Nanobody binder to Ignavibacteriota holo-[acyl-carrier-protein] synthase: interface notes

The binder covers a surface of the target made mostly of helices, greasy at its centre and dotted with positive charges, with a tryptophan-bearing loop along one edge. The target is holo-[acyl-carrier-protein] synthase from Ignavibacteriota, and the sequence used may be one domain of it. The enzyme attaches the phosphopantetheine arm to acyl carrier protein. The binder is a nanobody, a single antibody domain that makes contact mainly through three loops, CDR1, CDR2 and CDR3. Both chains are numbered sequentially, not by an antibody scheme.

Target sequence: MVEGVGIDIIEVSRIQKSIEDYGELFKDKVFTREEKAYCSEKPFPYQHYAARFAAKEAFSKATGTGWNDTFSWQEVEVINEASGKPYLRLRGLALKNVGRKRVFLSLSHSGDYVAAVVVIEG

Starting binder sequence: QVQLVETGGGLVQAGGSLRLSCATSGFELFIDQTGWYRQAPGKERELVASIRILSDPEYADSVKGRFTISRDNAKNTISLEMNSLKPDDTAVYYCNIRQSDSSNKSNWGQGTQVTVSS

Here is the predicted structure of the unmutated complex.
């Protein structure tokens, strides 16, 4: 049974500007070391950073609690399988909030926009 | 160490204005989620306005068009400009910052009283 759905759309250019203006301060607060490594190896890293940002926002919305009491950006990590398929790896309070439920992630991009959808199924 | 100190509360007549200010230290206001909450006597604390990273400010329906949240990263302040005040706006107003690091800690000030008389 679907227990939550979250969607987020973000402009890649807004992520790029944030990274340009705040550098590692922004990146270290939002992304894990593994996410930074993955994104930085890509020819267009900002698109991949934007996708991860959107995925984390979509997850927050899918839980229905928002950011008021549960988890940090670092606890929700986007991982790509060898095929390129993305999924969410959860830690800490984010993991405890979800429990044994299944979490699905889908990413899409068009032009300057990235969209992320998260579905939580009990 | 982190600190949040609210100022600017007081007594005002209906239709009047107040500006609340929250002095902060130990935060990165651009990145951390910031907001104002309020609690009226006998009621639960409710969100008034918030700013999330890379999003437009969000407002409770009851204050839209009347209240404006802003932040000044250089001065480490979060402000709430309140116009067209109504008696129903009477409450203790709290500044809140949720840190985005692994602690995910929500931080609250001690609050400032706003009283709007008829």
């Amino acid at each position: 049974m679907v227990e939550g759905v979250g969607i987020d759309i973000i402009e890649v250019s807004r992520i790029q500007k944030s990274i340009e203006d705040y550098g590692e301060l922004f990146k270290d607060k939002v992304f894990t070391r593994e996410e930074k490594a993955y994104c930085s190896e890509k020819p267009f890293p900002y698109q991949h950073y934007a996708a991860r940002f959107a995925a984390k926002e979509a997850f927050s919305k899918a839980t229905g609690t928002g950011w008021n009491d549960t988890f940090s950006w670092q606890e929700v990590e986007v991982i790509n399988e060898a095929s390129g398929k993305p999924y969410l790896r959860l830690r800490g309070l984010a993991l405890k909030n979800v429990g044994r439920k299944r979490v699905f992630l889908s990413l899409s991009h068009s032009g300057d926009y990235v969209a992320a959808v998260v579905v939580i199924e009990g | 160490q982190v600190q949040l100190v609210e100022t600017g509360g007081g007594l005002v007549q209906a239709g009047g204005s107040l500006r609340l200010s929250c002095a902060t230290s130990g935060f990165e206001l651009f990145i951390d989620q910031t907001g104002w909450y309020r609690q009226a006597p006998g009621k639960e604390r409710e969100l008034v306005a918030s700013i999330r990273i890379l999003s437009d400010p969000e407002y409770a329906d009851s204050v839209k068009g009347r209240f404006t949240i802003s932040r000044d990263n250089a001065k480490n302040t979060i402000s709430l400009e309140m116009n067209s005040l109504k008696p129903d706006d009477t409450a203790v107003y709290y500044c809140n910052i949720r840190q985005s690091d692994s602690s995910n800690k929500s931080n609250w000030g001690q609050g400032t009283q706003v009283t709007v008389s008829s």

In the starting model, CDR1 lies along the target helix carrying Ser18, Tyr22, Leu25, Phe26 and Lys29. The binder's Phe30 covers Ser18 and Tyr22, and its Ile31 covers Leu25, Phe26 and Lys29. CDR2 places Ile53 and Leu54 in a greasy patch around target Phe26 and Phe53, while its Arg52 forms a salt bridge with target Glu57. CDR3 follows the target loop from Asn68 to Ser72, largely through hydrogen bonds. All structures and outcomes here are computed, not measured, so experiments could tell a different story.

Step 1 combines Gln33Val + Arg52Trp + Ser100Tyr. In the starting binder, Gln33 rests against target Trp67, Arg52 pairs with target Glu57, and Ser100 only grazes Lys29, Ser72 and Trp73. The triple change underperforms the starting design in silico by a wide margin and is dropped. The model gives no placement reliable enough to read new contacts from. A likely factor is that tryptophan cannot replace arginine's charge opposite Glu57, though the three substitutions cannot be separated.

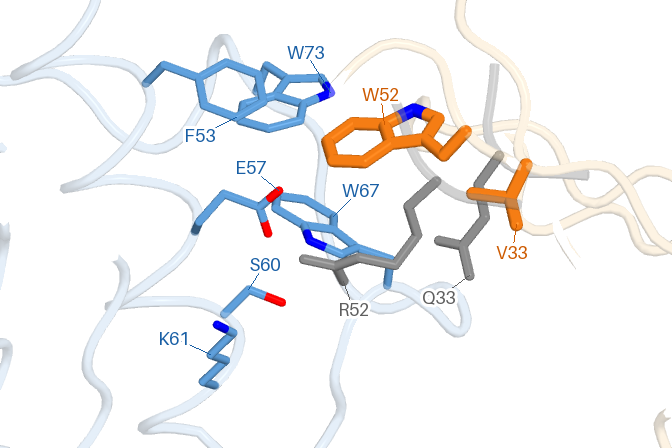
Close-up of Arg52Trp and Gln33Val near target Glu57, Trp67 and Trp73, with the old side chains gray, the new ones orange and the target's residues blue. Dashes in these pictures mark polar contacts in a single prediction; some don't hold up in repeat predictions, and the text doesn't count them.

Step 2 pairs Phe30Tyr + Ser102Tyr. The binder's Phe30 sits on target Ser18 and Tyr22, and its Ser102 is at the fringe, near Ser72 and Glu75. Predicted affinity decreases, and the starting design remains the best design so far. With the new pose uncertain, the contacts do not say which tyrosine matters, or why.

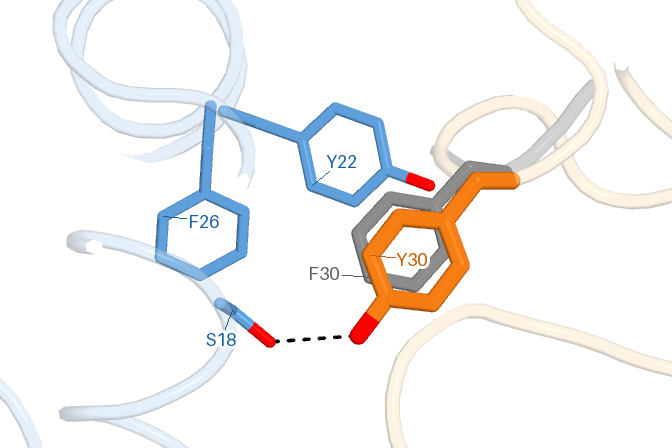
Close-up of Phe30Tyr near target Ser18, Tyr22 and Phe26.

Step 3 is a single substitution, Ile31Leu, in CDR1. The isoleucine lies against target Leu25, Phe26 and Lys29. Here the modelled interface improves, and Leu31 is carried forward. It keeps all three contacts and adds target Tyr22. Nearby, the binder's Asp32 now forms a salt bridge with target Lys29. Leucine is as greasy as isoleucine but branches differently, which probably suits this patch better.

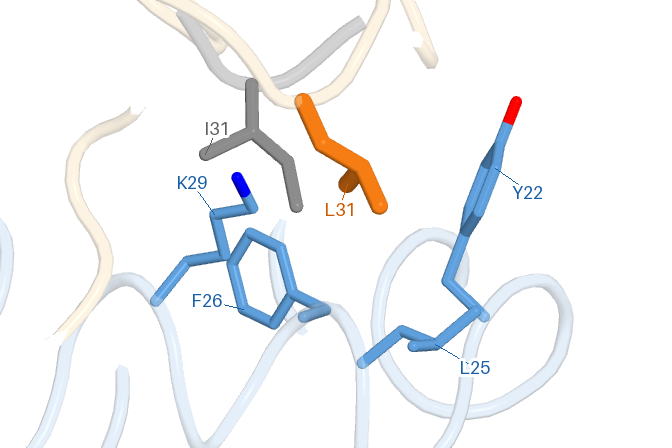
Close-up of Ile31Leu near target Tyr22, Leu25, Phe26 and Lys29.

Step 4 returns to the same position with Leu31Tyr. The leucine being replaced touches target Tyr22, Leu25, Phe26 and Lys29. Predicted affinity decreases sharply, so Leu31 stays. No trustworthy pose emerges, but tyrosine is bulkier and more polar than leucine, and either property could count against it in this greasy spot.

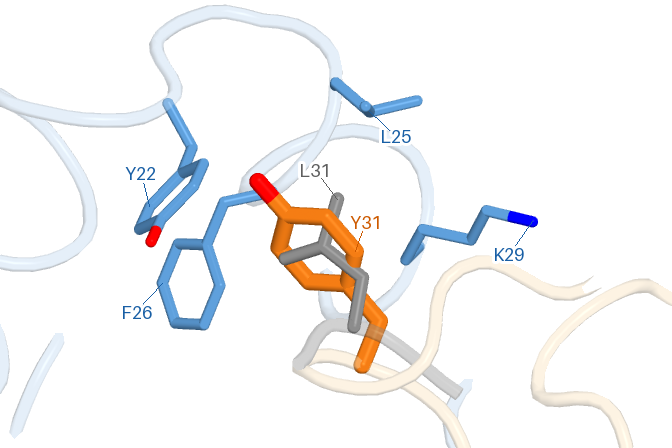
Close-up of Leu31Tyr near target Tyr22, Leu25, Phe26 and Lys29.

Step 5 joins Leu31Phe + Arg52Tyr + Leu54Ser. Leu31 has the contacts just described. Arg52 pairs with target Glu57 and leans on Trp67, and Leu54 covers Arg14, Phe26 and Phe53 while its backbone hydrogen-bonds to Arg14. The trio underperforms the best design so far and is set aside. Phe31 and Ser54 keep their predecessors' contacts, and Ser54 adds a hydrogen bond to target Ser18. Tyr52, however, exchanges the salt bridge for a hydrogen bond to target Lys29, and the whole binder shifts. The lost charge pair with Glu57 may contribute, but no single change can be blamed.

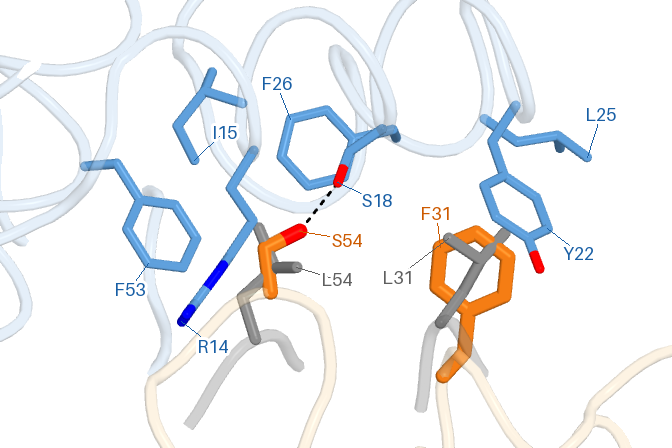
Close-up of Leu54Ser and Leu31Phe near target Arg14, Ser18, Tyr22, Phe26 and Phe53.

Step 6 changes two neighbours in CDR2, Leu54Phe + Ser55Asp. Leu54 fills the patch by target Arg14, Phe26 and Phe53, and Ser55 hydrogen-bonds to target Glu57. The modelled interface deteriorates badly, and neither change is kept. The new arrangement cannot be read with confidence. One plausible cause is that Asp55 brings a negative charge close to the negative Glu57, though the larger Phe54 may be at fault instead.

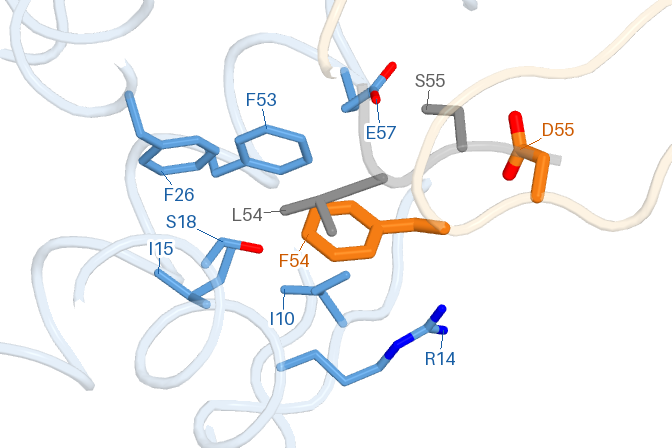
Close-up of Leu54Phe and Ser55Asp near target Arg14, Phe26, Phe53 and Glu57.

Step 7 combines Arg52Gln + Leu54Val. The residues replaced are the arginine paired with target Glu57 and the leucine set against target Arg14, Phe26 and Phe53. The pair falls far short of the best design so far in silico, and both originals remain. The pose is again too uncertain to interpret. Glutamine is polar but uncharged, so it cannot form the salt bridge, and valine is smaller than leucine; either loss could weigh here.

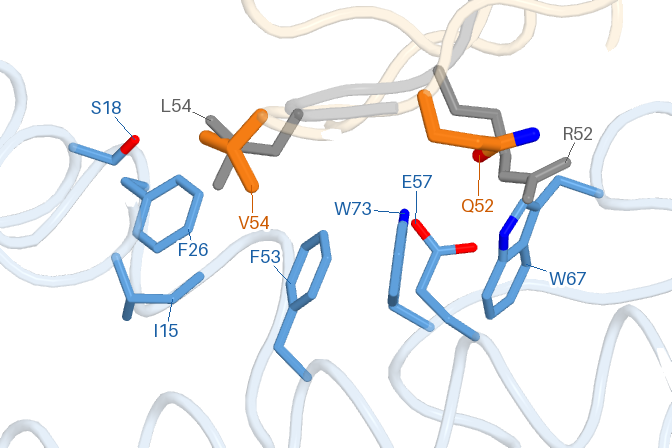
Close-up of Leu54Val and Arg52Gln near target Phe26, Phe53, Glu57 and Trp67.

Step 8 brings together Leu31Arg + Ser50Asp + Arg52Gln. Leu31 occupies the greasy patch beside target Lys29, Ser50 just reaches Trp67, and Arg52 holds Glu57. Predicted affinity drops heavily, and the best design so far is unchanged. Without a dependable pose, charge offers the simplest inference: Arg31 would put a positive group near the positive Lys29, while Gln52 gives up the pairing with Glu57.

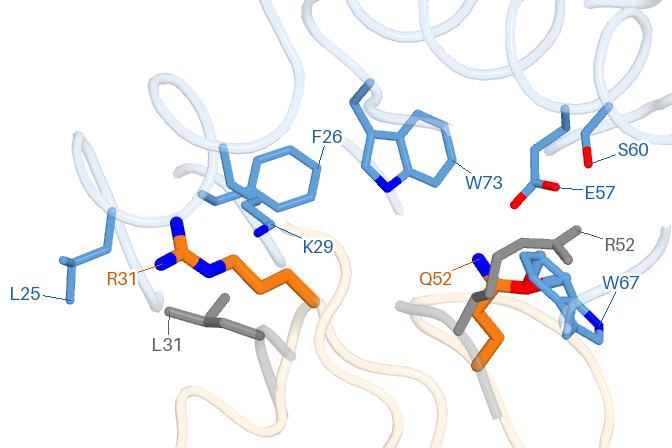
Close-up of Leu31Arg and Arg52Gln near target Leu25, Phe26, Lys29, Glu57 and Trp67.

Step 9 couples Asp32Asn in CDR1 with Ser100Asn in CDR3. Asp32 forms the salt bridge with target Lys29, whereas Ser100 only skims Lys29 and Trp73. The pair outperforms the best design so far in silico, and both asparagines are carried forward. Asn32 keeps a hydrogen bond to Lys29 in place of the salt bridge. The side chain of Asn100 hydrogen-bonds to the backbone of target Phe71, and its backbone bonds with that of Trp73. The added polar contacts in CDR3 may outweigh the lost charge pair, but the two effects were not separated.

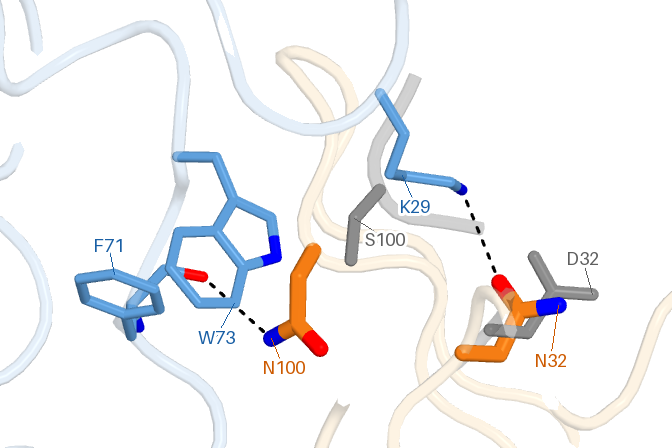
Close-up of Ser100Asn and Asp32Asn near target Lys29, Phe71 and Trp73.

Step 10 is Asp101Gly alone, in CDR3. The aspartate's backbone hydrogen-bonds to target Ser72. The design underperforms in silico, and Asp101 stays for now. Gly101 has no lasting contact with the target, and the backbone bond between Asn100 and target Trp73 disappears too. Glycine makes a chain more flexible, which may loosen this stretch of the loop.

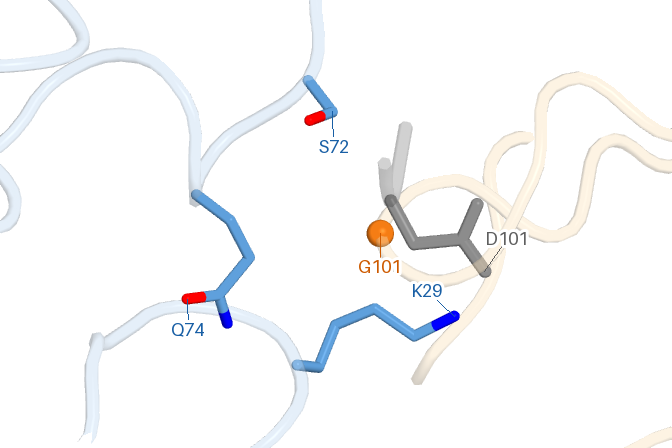
Close-up of Asp101Gly near target Lys29, Ser72 and Gln74.

Step 11 is Leu54Trp alone, in the CDR2 patch where the leucine meets target Arg14, Phe26 and Phe53. The modelled interface deteriorates by a large margin, and Leu54 is retained. Yet Trp54 touches more of the target, adding Ile10, Ile15 and Ser18, so its own contacts do not explain the result. The binder's Glu28 and Phe30 lose contacts on the neighbouring helix, which suggests that the bulky side chain disturbs its surroundings.

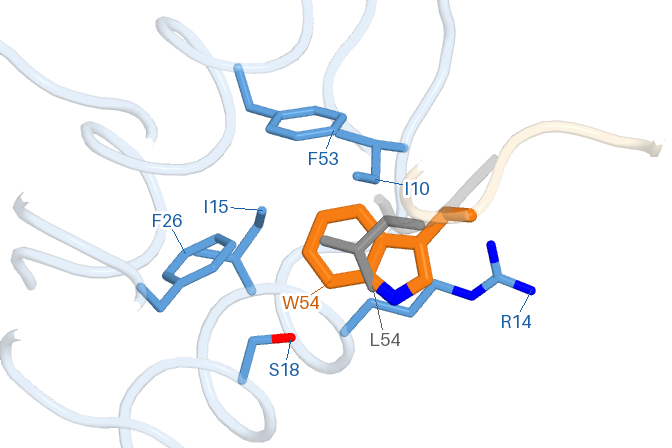
Close-up of Leu54Trp near target Ile10, Arg14, Ile15, Ser18, Phe26 and Phe53.

Step 12 merges Arg52Leu + Glu58Leu + Arg98His. Arg52 pairs with target Glu57, Glu58 is only loosely near Trp67, and Arg98 lies over Asp69. Predicted affinity decreases, and all three originals stay. Leu52 rests on target Trp67 and Trp73 but leaves Glu57 unpaired, Leu58 finds no stable partner, and His98 hardly reaches Asp69. Weaker charge matching is a reasonable reading, with the blame still shared among three changes.

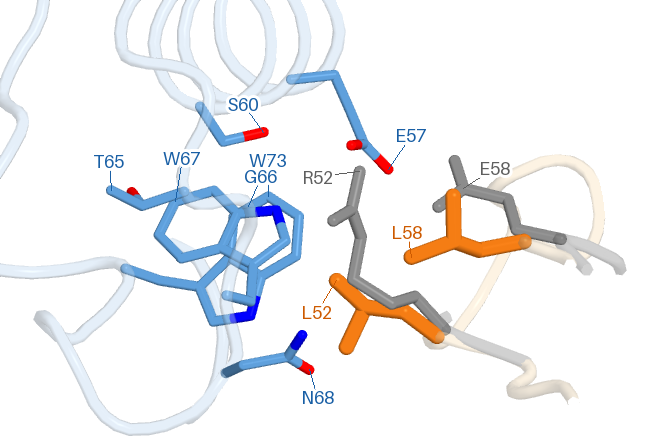
Close-up of Arg52Leu and Glu58Leu near target Glu57, Trp67, Asn68 and Trp73.

Step 13 unites Glu28Ile + Gln99Asp + Asp101Gly. Glu28 touches target Tyr22, the backbone of Gln99 hydrogen-bonds to Lys29, and the backbone of Asp101 bonds to Ser72. This combination outperforms the best design so far, so all three substitutions are carried forward, including the glycine that fared worse alone. Ile28 stays on Tyr22, Asp99 forms a salt bridge with Lys29, and Gly101 retains the backbone bond to Ser72. Opposite charges at Asp99 and Lys29 offer a likely reason, though the gain belongs to the set.

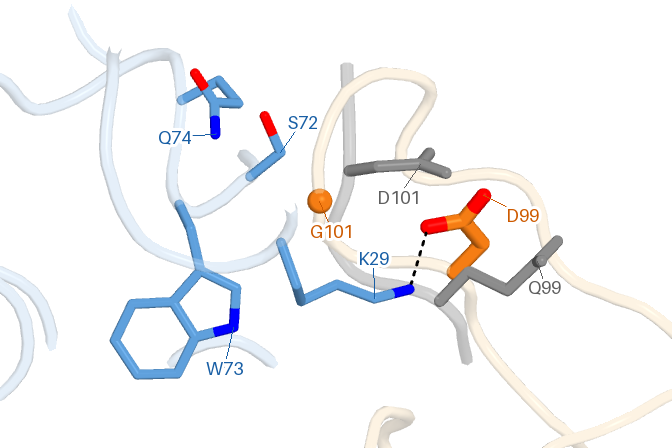
Close-up of Asp101Gly and Gln99Asp near target Lys29, Ser72, Trp73 and Gln74.

Step 14 pairs Ser55Gly + Glu58Asn in and beside the CDR2 tip. Ser55 comes only marginally close to target Arg14, and Glu58 has no stable contact. The predicted affinity is essentially unchanged, and the pair is not adopted. Asn58 now meets target Trp67, and the binder's Arg52 gains a hydrogen bond to Ser60. Since the original side chains contribute little contact, a small effect is unsurprising, although the new contacts bring no visible benefit.

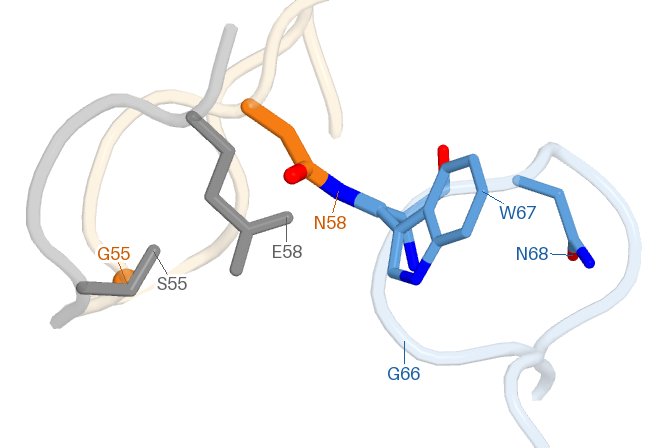
Close-up of Glu58Asn and Ser55Gly near target Gly66, Trp67 and Asn68.

Step 15 is Asn100Lys alone. At this stage Asn100 meets the target through a backbone-to-backbone hydrogen bond with Trp73. The outcome is level with the best design so far, and Asn100 stays. Lys100 keeps that bond and adds a salt bridge with target Asp69, but the binder's Leu31 and Gly101 lose their backbone bonds to Lys29 and Ser72. Gains and losses may roughly cancel.

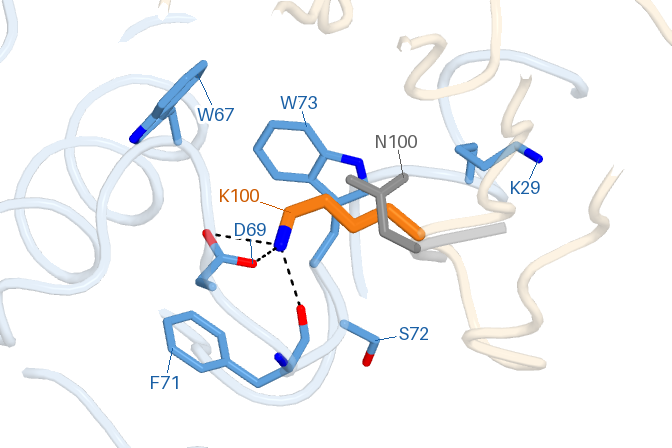
Close-up of Asn100Lys near target Asp69, Phe71, Ser72 and Trp73.

Step 16 combines Phe30Ala + Ile53Leu + Asn100Lys. Phe30 covers target Ser18, Tyr22 and Phe26, Ile53 lies on Phe26 and Trp73, and Asn100 has its backbone bond with Trp73. Again the modelled interface shows no meaningful change, and the substitutions are not carried forward. Ala30 keeps only Tyr22, Leu53 adds Phe53, and Lys100 again pairs with Asp69. The small alanine gives up greasy contact, which the other two changes may offset.

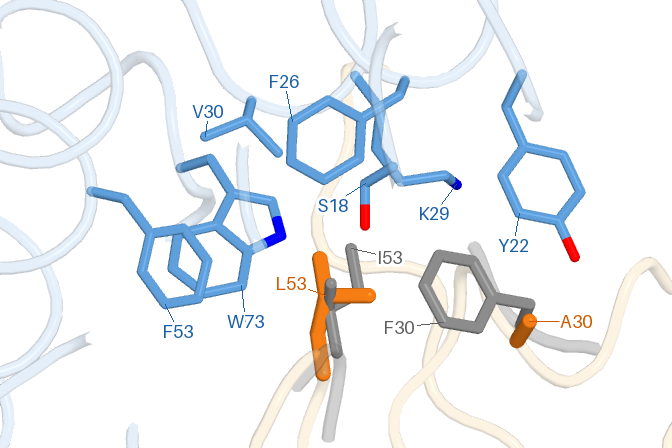
Close-up of Ile53Leu and Phe30Ala near target Ser18, Tyr22, Phe26, Phe53 and Trp73.

The best design overall is therefore the one reached at step 13. It differs from the start by Glu28Ile + Ile31Leu + Asp32Asn + Gln99Asp + Ser100Asn + Asp101Gly. It is predicted to bind far better than the starting design, with moderate confidence in the modelled interface.

Final binder sequence: QVQLVETGGGLVQAGGSLRLSCATSGFILFLNQTGWYRQAPGKERELVASIRILSDPEYADSVKGRFTISRDNAKNTISLEMNSLKPDDTAVYYCNIRDNGSSNKSNWGQGTQVTVSS

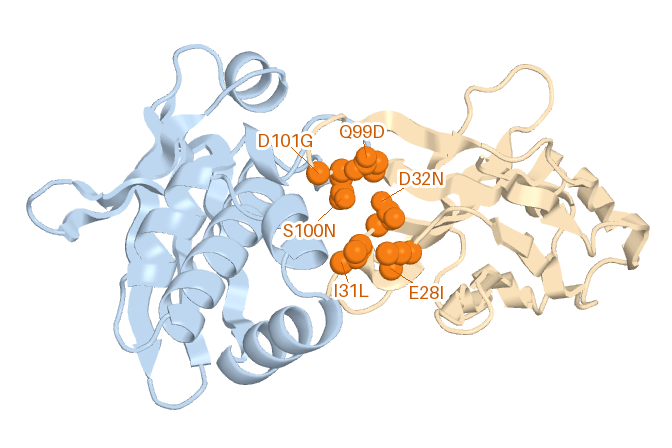
The whole final complex, with the target pale blue, the binder pale orange and the side chains that differ from the start shown as orange spheres.

What this target wants, as far as the predictions go, is a greasy centre framed by well-placed charges and hydrogen bonds. Binder position 31 favors leucine against target Tyr22, Leu25 and Phe26: isoleucine ranks lower and tyrosine much lower, while phenylalanine and arginine appear only in combinations that lose. Position 54 favors a medium-sized greasy side chain by target Phe26 and Phe53. Tryptophan there is clearly unfavorable, and serine, phenylalanine and valine all occur in losing combinations. Position 53 also lies on greasy surface, where isoleucine serves and leucine may be tolerated.

Position 52 is best left as arginine, facing target Glu57. Every combination that replaces it does worse, although it is never tested alone. Near target Lys29, the predictions favor aspartate at position 99 and asparagine at position 32, each supported only as part of a winning set. Position 100 accepts asparagine or lysine about equally, and position 101 depends on context, since glycine loses alone but belongs to the best design. Position 30 touches the helix, yet alanine there, in combination, costs nothing visible. The main things to avoid are oversized side chains at positions 31 and 54, loss of the positive charge at position 52, and judging a substitution by its number of contacts alone.